# Editing a minibinder against a Clostridiaceae 8-oxo-dGTP diphosphatase

The binder covers two adjoining parts of this Clostridiaceae 8-oxo-dGTP diphosphatase: an N-terminal helix with a hydrophobic face, and a sheet whose nonpolar side chains are bordered by polar groups and the C-terminal tail.

Target sequence: MDRLIETIRRSSIQKVAAICYIVKYGKTLMLDRVKEPFSGYLVAPGGKKENNEDILSCIKREMYEETGIDIKEPELKVVTTEIGPDNYNWILYIFICDKFTGEVKESNEGKLVWVDIDRLDEERLNKIDKDLLPYVFSNKKYLIYLSYDEQKNCTIESIEELNL

The starting design is a 76-residue minibinder with four helices.

Starting sequence: SKLMAAYRKRLASYMRRIVEDGEELSEAEQDEIFAMLDALANSDDQSDILFAENIVAILNDVAPDDVSKFMDKALQ

In silico complex, binder last:
Amino acid sequence: MDRLIETIRRSSIQKVAAICYIVKYGKTLMLDRVKEPFSGYLVAPGGKKENNEDILSCIKREMYEETGIDIKEPELKVVTTEIGPDNYNWILYIFICDKFTGEVKESNEGKLVWVDIDRLDEERLNKIDKDLLPYVFSNKKYLIYLSYDEQKNCTIESIEELNL
Amino acid sequence: SKLMAAYRKRLASYMRRIVEDGEELSEAEQDEIFAMLDALANSDDQSDILFAENIVAILNDVAPDDVSKFMDKALQ
């Protein structure tokens, strides 16, 4: 009981975000960022959840805002809990989606580019995004616990299948 | 243990139903979830503890009223 109560209290300060890998003909849509912290890196589009929306509404809104794409029936693949110094506490929902309409628009955040999924691990992604690709593009779903140190180095503390 | 593995599987099934299918939890389902989480949080196995932390993080996002109800009862 006391350990569960403490876990709930620690989690109460969490921030929530979602990303989505849109899939089309073996390619996925990536944002080539021009702003720090990831200037010159490819990242999946997404963003922070707002108050009073659920995570599915969040990812649909963020995808439209960032890419102009209207996604349908995104599939959850990975949920991370991310803990670090200075009360860094995030939950990240990682979706894939192959049902969508609309046209890719230009972004102030960077250039949107279609990248071969088979070669995504060769692209300039940050280390943790590369390490998570096998779990995102698998036939299973995962809960993953990540910790960051004072130098922003990320450690995967656990990987658990989120499945029957 | 086999019991903790069973709890992890059952919790994972609940989370998929809530997050992907948008299901609301019954009172009985809430009671079962928090009982399983209590068992995992008190496990000697670190992987059980971290799994419980992952599930709590999801519940705080998707079912905050249920979490608040549990906390109110637990702290009375």
């Amino acid at each position: 009981m006391d350990r569960l109560i403490e876990t709930i209290r620690r989690s109460s300060i969490q921030k929530v975000a979602a990303i989505c890998y849109i899939v089309k003909y073996g390619k996925t849509l990536m944002l080539d960022r021009v702003k720090e912290p990831f200037s010159g890196y490819l990242v999946a589009p997404g963003g922070k959840k707002e108050n009073n929306e659920d995570i599915l509404s969040c990812i649909k809104r963020e995808m439209y805002e960032e890419t102009g794409i209207d996604i349908k029936e995104p599939e959850l693949k990975v949920v991370t809990t991310e803990i670090g110094p200075d009360n860094y506490n995030w939950i990240l929902y990682i979706f894939i989606c192959d049902k969508f309409t609309g046209e890719v628009k230009e972004s102030n955040e960077g250039k949107l580019v279609w990248v071969d999924i088979d070669r995504l691990d060769e692209e300039r992604l940050n280390k943790i995004d590369k390490d998570l690709l096998p779990y995102v593009f698998s036939n299973k779903k995962y809960l993953i616990y990540l910790s960051y140190d004072e130098q922003k180095n990320c450690t995967i503390e656990s990987i658990e299948e989120l499945n029957l | 243990s086999k019991l903790m593995a069973a709890y992890r599987k059952r919790l994972a099934s609940y989370m998929r139903r809530i997050v992907e299918d948008g299901e609301e939890l019954s009172e009985a389902e809430q009671d079962e979830i928090f009982a399983m989480l209590d068992a995992l949080a008190n496990s000697d196995d670190q992987s059980d503890i971290l799994f419980a932390e992952n599930i709590v993080a999801i519940l705080n996002d998707v079912a905050p009223d249920d979490v608040s109800k549990f906390m109110d009862k637990a702290l009375q």

All structures and outcomes here come from computed predictions, not from binding measurements. Each trial makes one edit to the incumbent, the best binder so far, and is judged against it.

## Trial 1: A12L

A12L, in helix 1, is strongly disfavored by the calculation. Alanine rests against target L162, and leucine also reaches target E160. Contacts shift elsewhere, with binder E20 leaving target L76 and binder L37 leaving target L4, so the extra bulk may change how the binder sits.

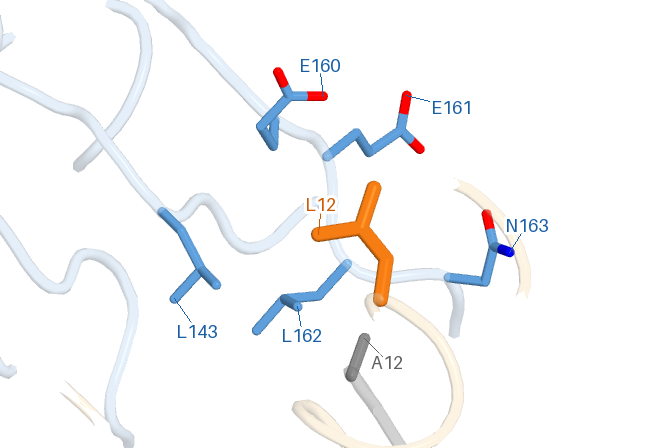
A12L near target E160 and L162, with the old side chain gray, the new one orange and target residues blue. Each close-up shows one of several predicted models, with close polar atoms joined by dashes; the text follows the consensus of the predictions, so the two can differ.

## Trial 2: E20R

E20R, also in helix 1, is predicted to stabilize the complex and is carried forward. Glutamate hydrogen-bonds to the backbone of target L76 and forms a salt bridge with target K141. Arginine instead hydrogen-bonds to target N163 and lies against L164, while binder R16 also gains contact with N163. Holding the target's tail apparently outweighs the lost charge pair.

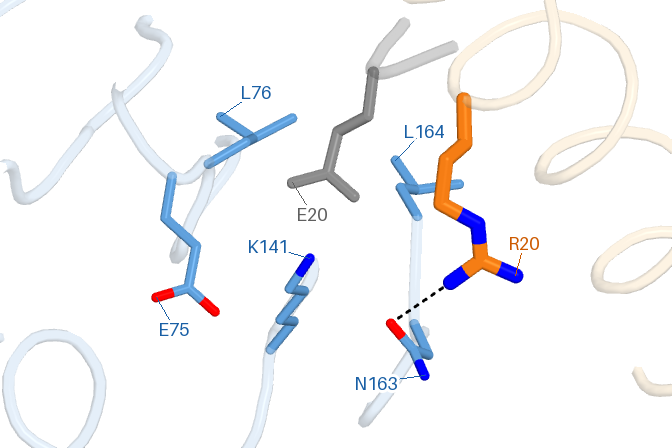
E20R among target L76, K141, N163 and L164.

## Trial 3: A12L

With R20 in place, A12L makes the design much less likely to bind, by the model. The alanine version touches target L162, but the leucine version cannot be placed reliably. Limited room remains a plausible reason.

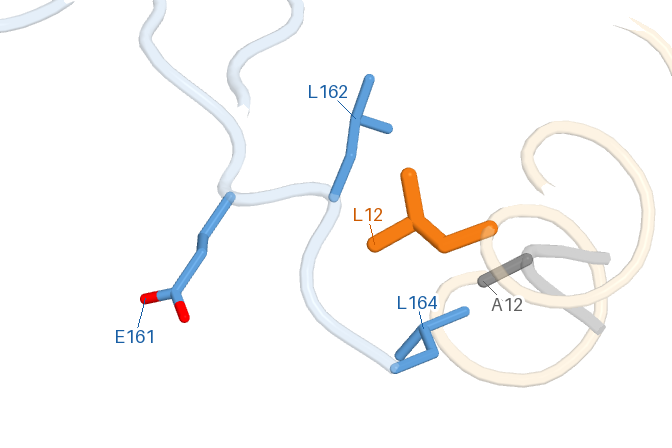
A12L beside target E161, L162 and L164.

## Trial 4: A57R

The calculation strongly disfavors A57R in helix 3. Alanine hydrogen-bonds to target Q14 through its backbone, which requires no long side chain. Arginine yields no dependable arrangement of the complex, perhaps because it is too large here.

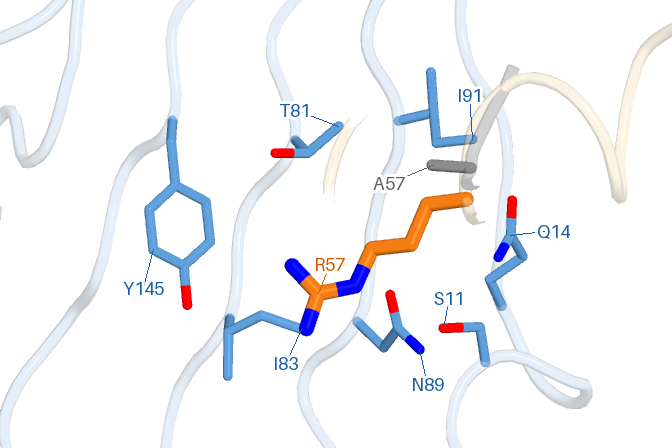
A57R surrounded by target Q14, T81, I83 and I91.

## Trial 5: D61Q

D61Q, further along helix 3, is predicted to destabilize the complex greatly. Aspartate touches target V16, forms a salt bridge with target K49 and hydrogen-bonds to target Y93. Glutamine is longer and cannot supply the negative charge, though its contacts are too uncertain to read.

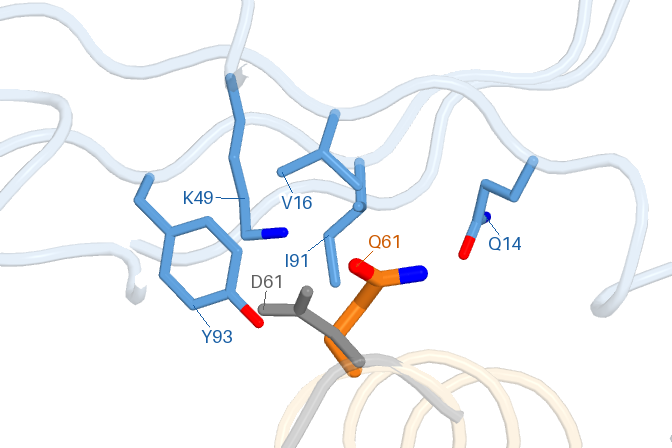
D61Q near target V16, K49 and Y93.

## Trial 6: A6K

A6K, in helix 1, leaves predicted stability about unchanged, and the incumbent stays. Neither alanine nor lysine makes lasting contact with the target, which probably explains the indifference.

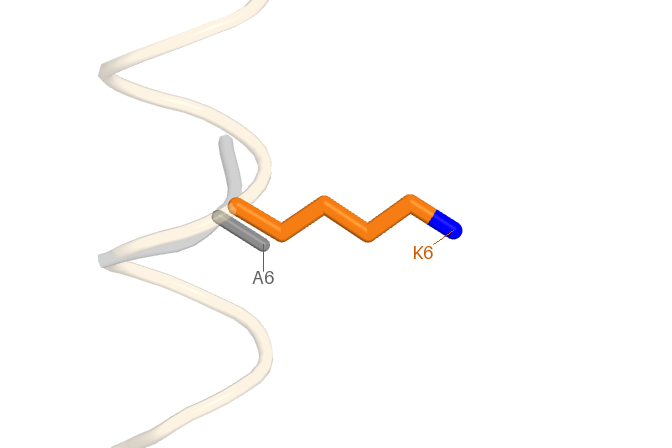
A6K, with no target residue close enough to draw.

## Trial 7: N60S

By the model, N60S in helix 3 makes binding far less likely. Asparagine hydrogen-bonds to the backbone of target S11, whereas the serine variant has no trustworthy placement. Serine is polar too, but may be too short to span the gap.

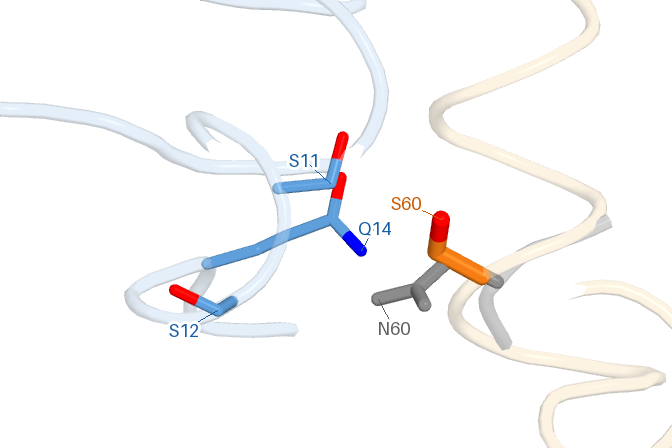
N60S beside target S11, S12 and Q14.

## Trial 8: A57Q

A57Q is heavily disfavored by the calculation. Glutamine keeps the backbone bond to target Q14, touches target T81, I83 and I91, and hydrogen-bonds to target N89. However, binder E53 loses its bond to target Y145, and binder A12 and R20 lose packing against the tail. Accommodating a larger residue seems to cost more elsewhere than it gains locally.

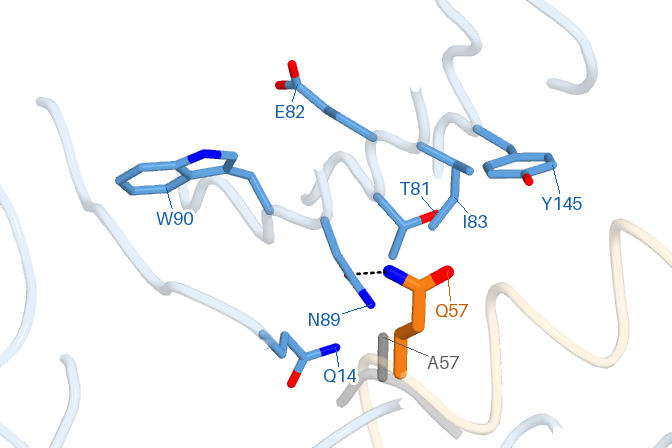
A57Q among target Q14, T81, I83 and N89.

## Trial 9: M71W

A large destabilization of the complex is predicted for M71W in helix 4. Flexible methionine fits against I5 and I8 on the target's helix. With tryptophan the binding geometry is unresolved, and the rigid rings may fit that surface poorly.

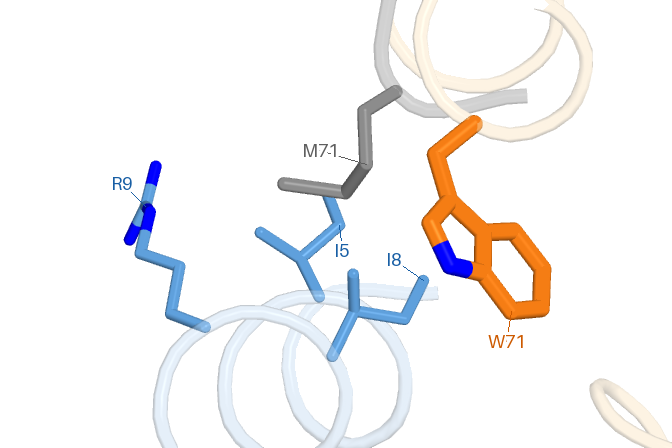
M71W next to target I5, I8 and R9.

## Trial 10: E53F

E53F, in helix 3, leaves the design much less likely to bind in the model. Glutamate contacts target T7, pairs with target R10 and hydrogen-bonds to target Y145. No reliable complex emerges with phenylalanine, plausibly because it can make neither polar interaction.

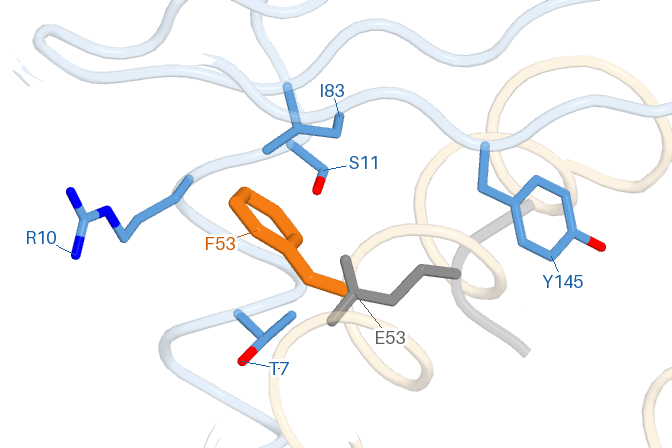
E53F near target T7, R10 and Y145.

## Trial 11: D61N

The calculation disfavors D61N by a wide margin. Asparagine keeps the hydrogen bond to target Y93 and touches target I91, but loses the salt bridge to target K49 and the contact with V16. Contacts along binder helix 1 also shift. Since both neutral amides fare badly, aspartate's charge probably matters.

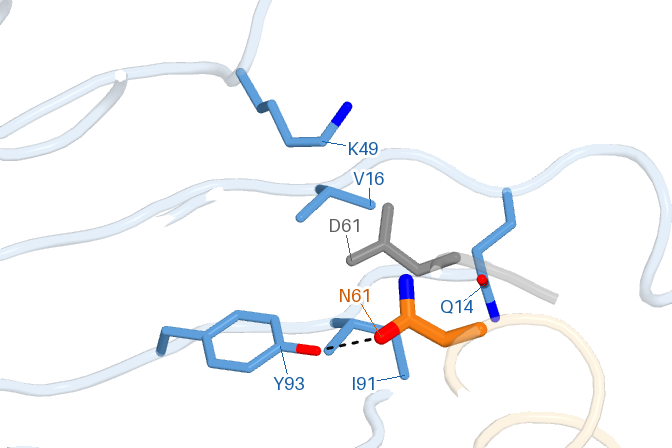
D61N with target K49, I91 and Y93.

## Trial 12: D38V

D38V, in helix 2, is predicted to destabilize the complex sharply. Aspartate hydrogen-bonds to the backbone of target M1, while valine only leans against that residue. Binder N42 picks up a bond to the same backbone, but binder R20 loses its hold on the tail, so the cost may extend beyond the edited site.

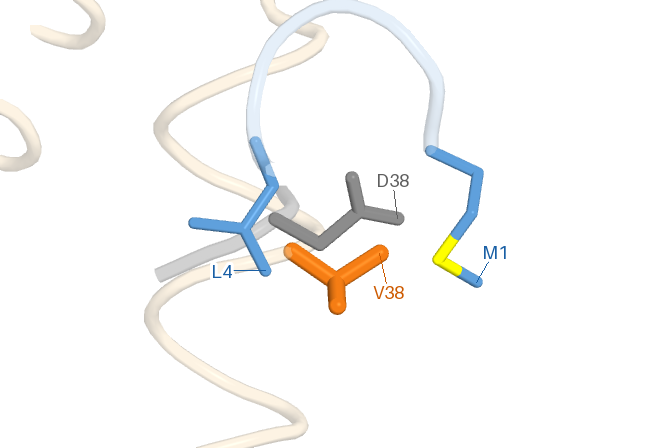
D38V beside target M1 and L4.

## Trial 13: M71H

M71H is strongly disfavored in the calculation. The contacts of methionine with target I5 and I8 give way to an uncertain placement. Histidine's polar ring is presumably a poor partner for two aliphatic side chains.

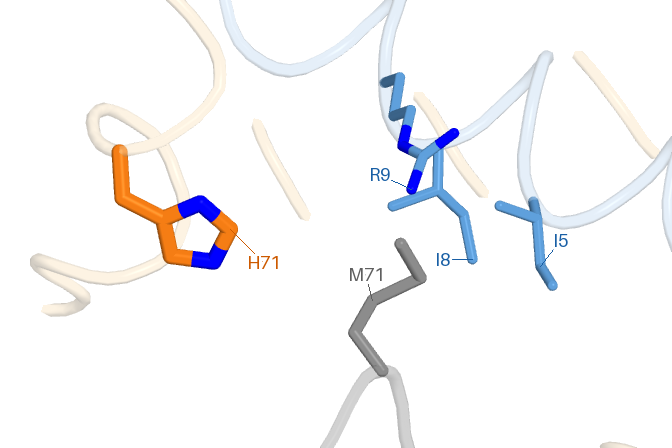
M71H laid onto the earlier design's pose, near target I5, I8 and R9.

## Trial 14: R20L

With R20L, the model finds binding far less likely. Leucine touches target L76 and K141 but gives up arginine's contacts with target N163 and L164. Glutamate also misses the tail, supporting the idea that arginine's advantage lies in reaching it.

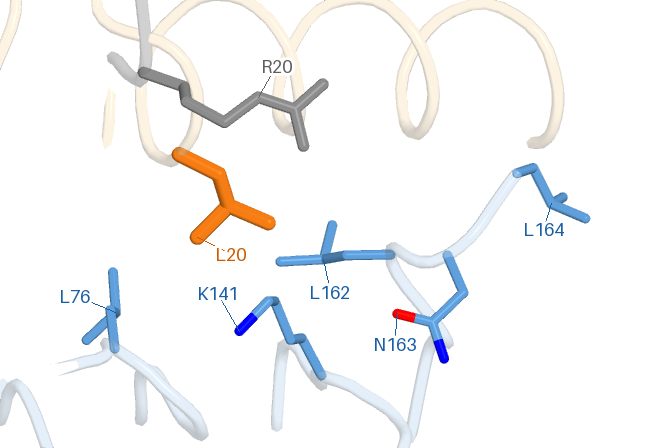
R20L among target L76, K141, N163 and L164.

## Trial 15: M71L

M71L is neither favored nor disfavored by the calculation, so the incumbent keeps methionine. Leucine preserves the contacts with target I5 and I8, and binder N60 gains a hydrogen bond to target Q14. This position appears to accept nonpolar chains more readily than rings.

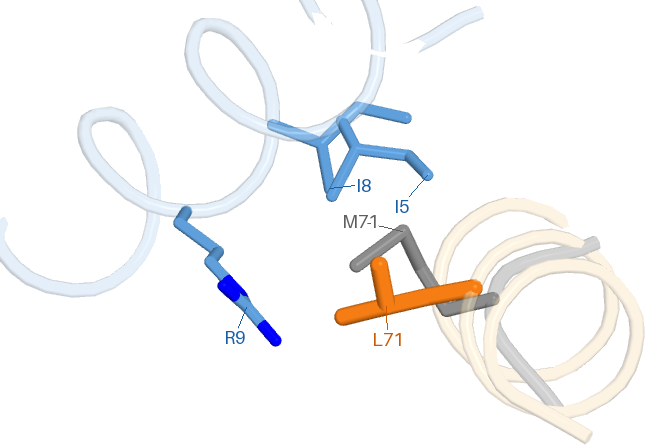
M71L next to target I5, I8 and R9.

## Trial 16: N54M

N54M, in helix 3, is predicted to stabilize the complex and joins the incumbent. Asparagine hydrogen-bonds to target T81 and touches target L143. Methionine gives up that bond and stretches across target L143, I144, Y145 and E160. Broader packing on this largely nonpolar patch probably more than repays the loss.

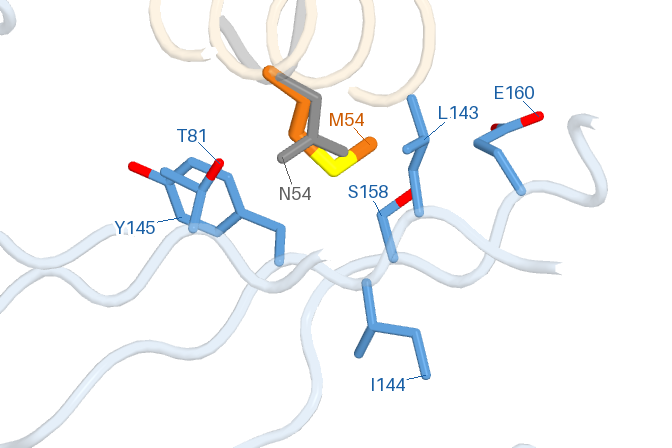
N54M near target T81, L143, I144, Y145 and E160.

## The resulting design

The best design carries E20R and N54M. The calculation strongly favors it over the start, and its interface is predicted with confidence.

Final sequence: SKLMAAYRKRLASYMRRIVRDGEELSEAEQDEIFAMLDALANSDDQSDILFAEMIVAILNDVAPDDVSKFMDKALQ

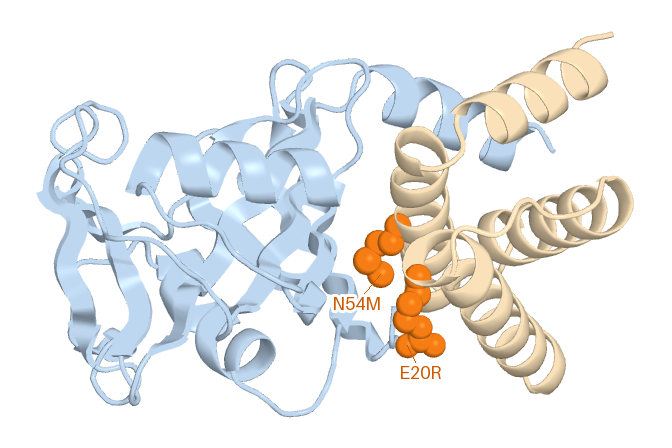
The whole final complex, with the target pale blue, the binder pale orange and the side chains from E20R and N54M as orange spheres.

## What this target wants from a binder

Binder helix 3 carries much of the interface. There the predictions favor a flexible nonpolar side chain at 54 against the sheet and a small one at 57. They also favor keeping polar partners of the proper length and charge: binder E53 for target Y145, binder N60 for the backbone of target S11, and binder D61 for target K49 and Y93.

At the target's tail, the predictions favor alanine at binder position 12 and a long, hydrogen-bonding arginine at 20, despite the like charge of nearby target K141. At the target's N-terminal end, they favor aspartate at binder position 38 and methionine or leucine at 71.

They disfavor added bulk at 12 or 57, rings at 71, and removal of the acidic groups at 38, 53 or 61. New local contacts are not enough to earn a better prediction, so each edit needs reading against the whole interface.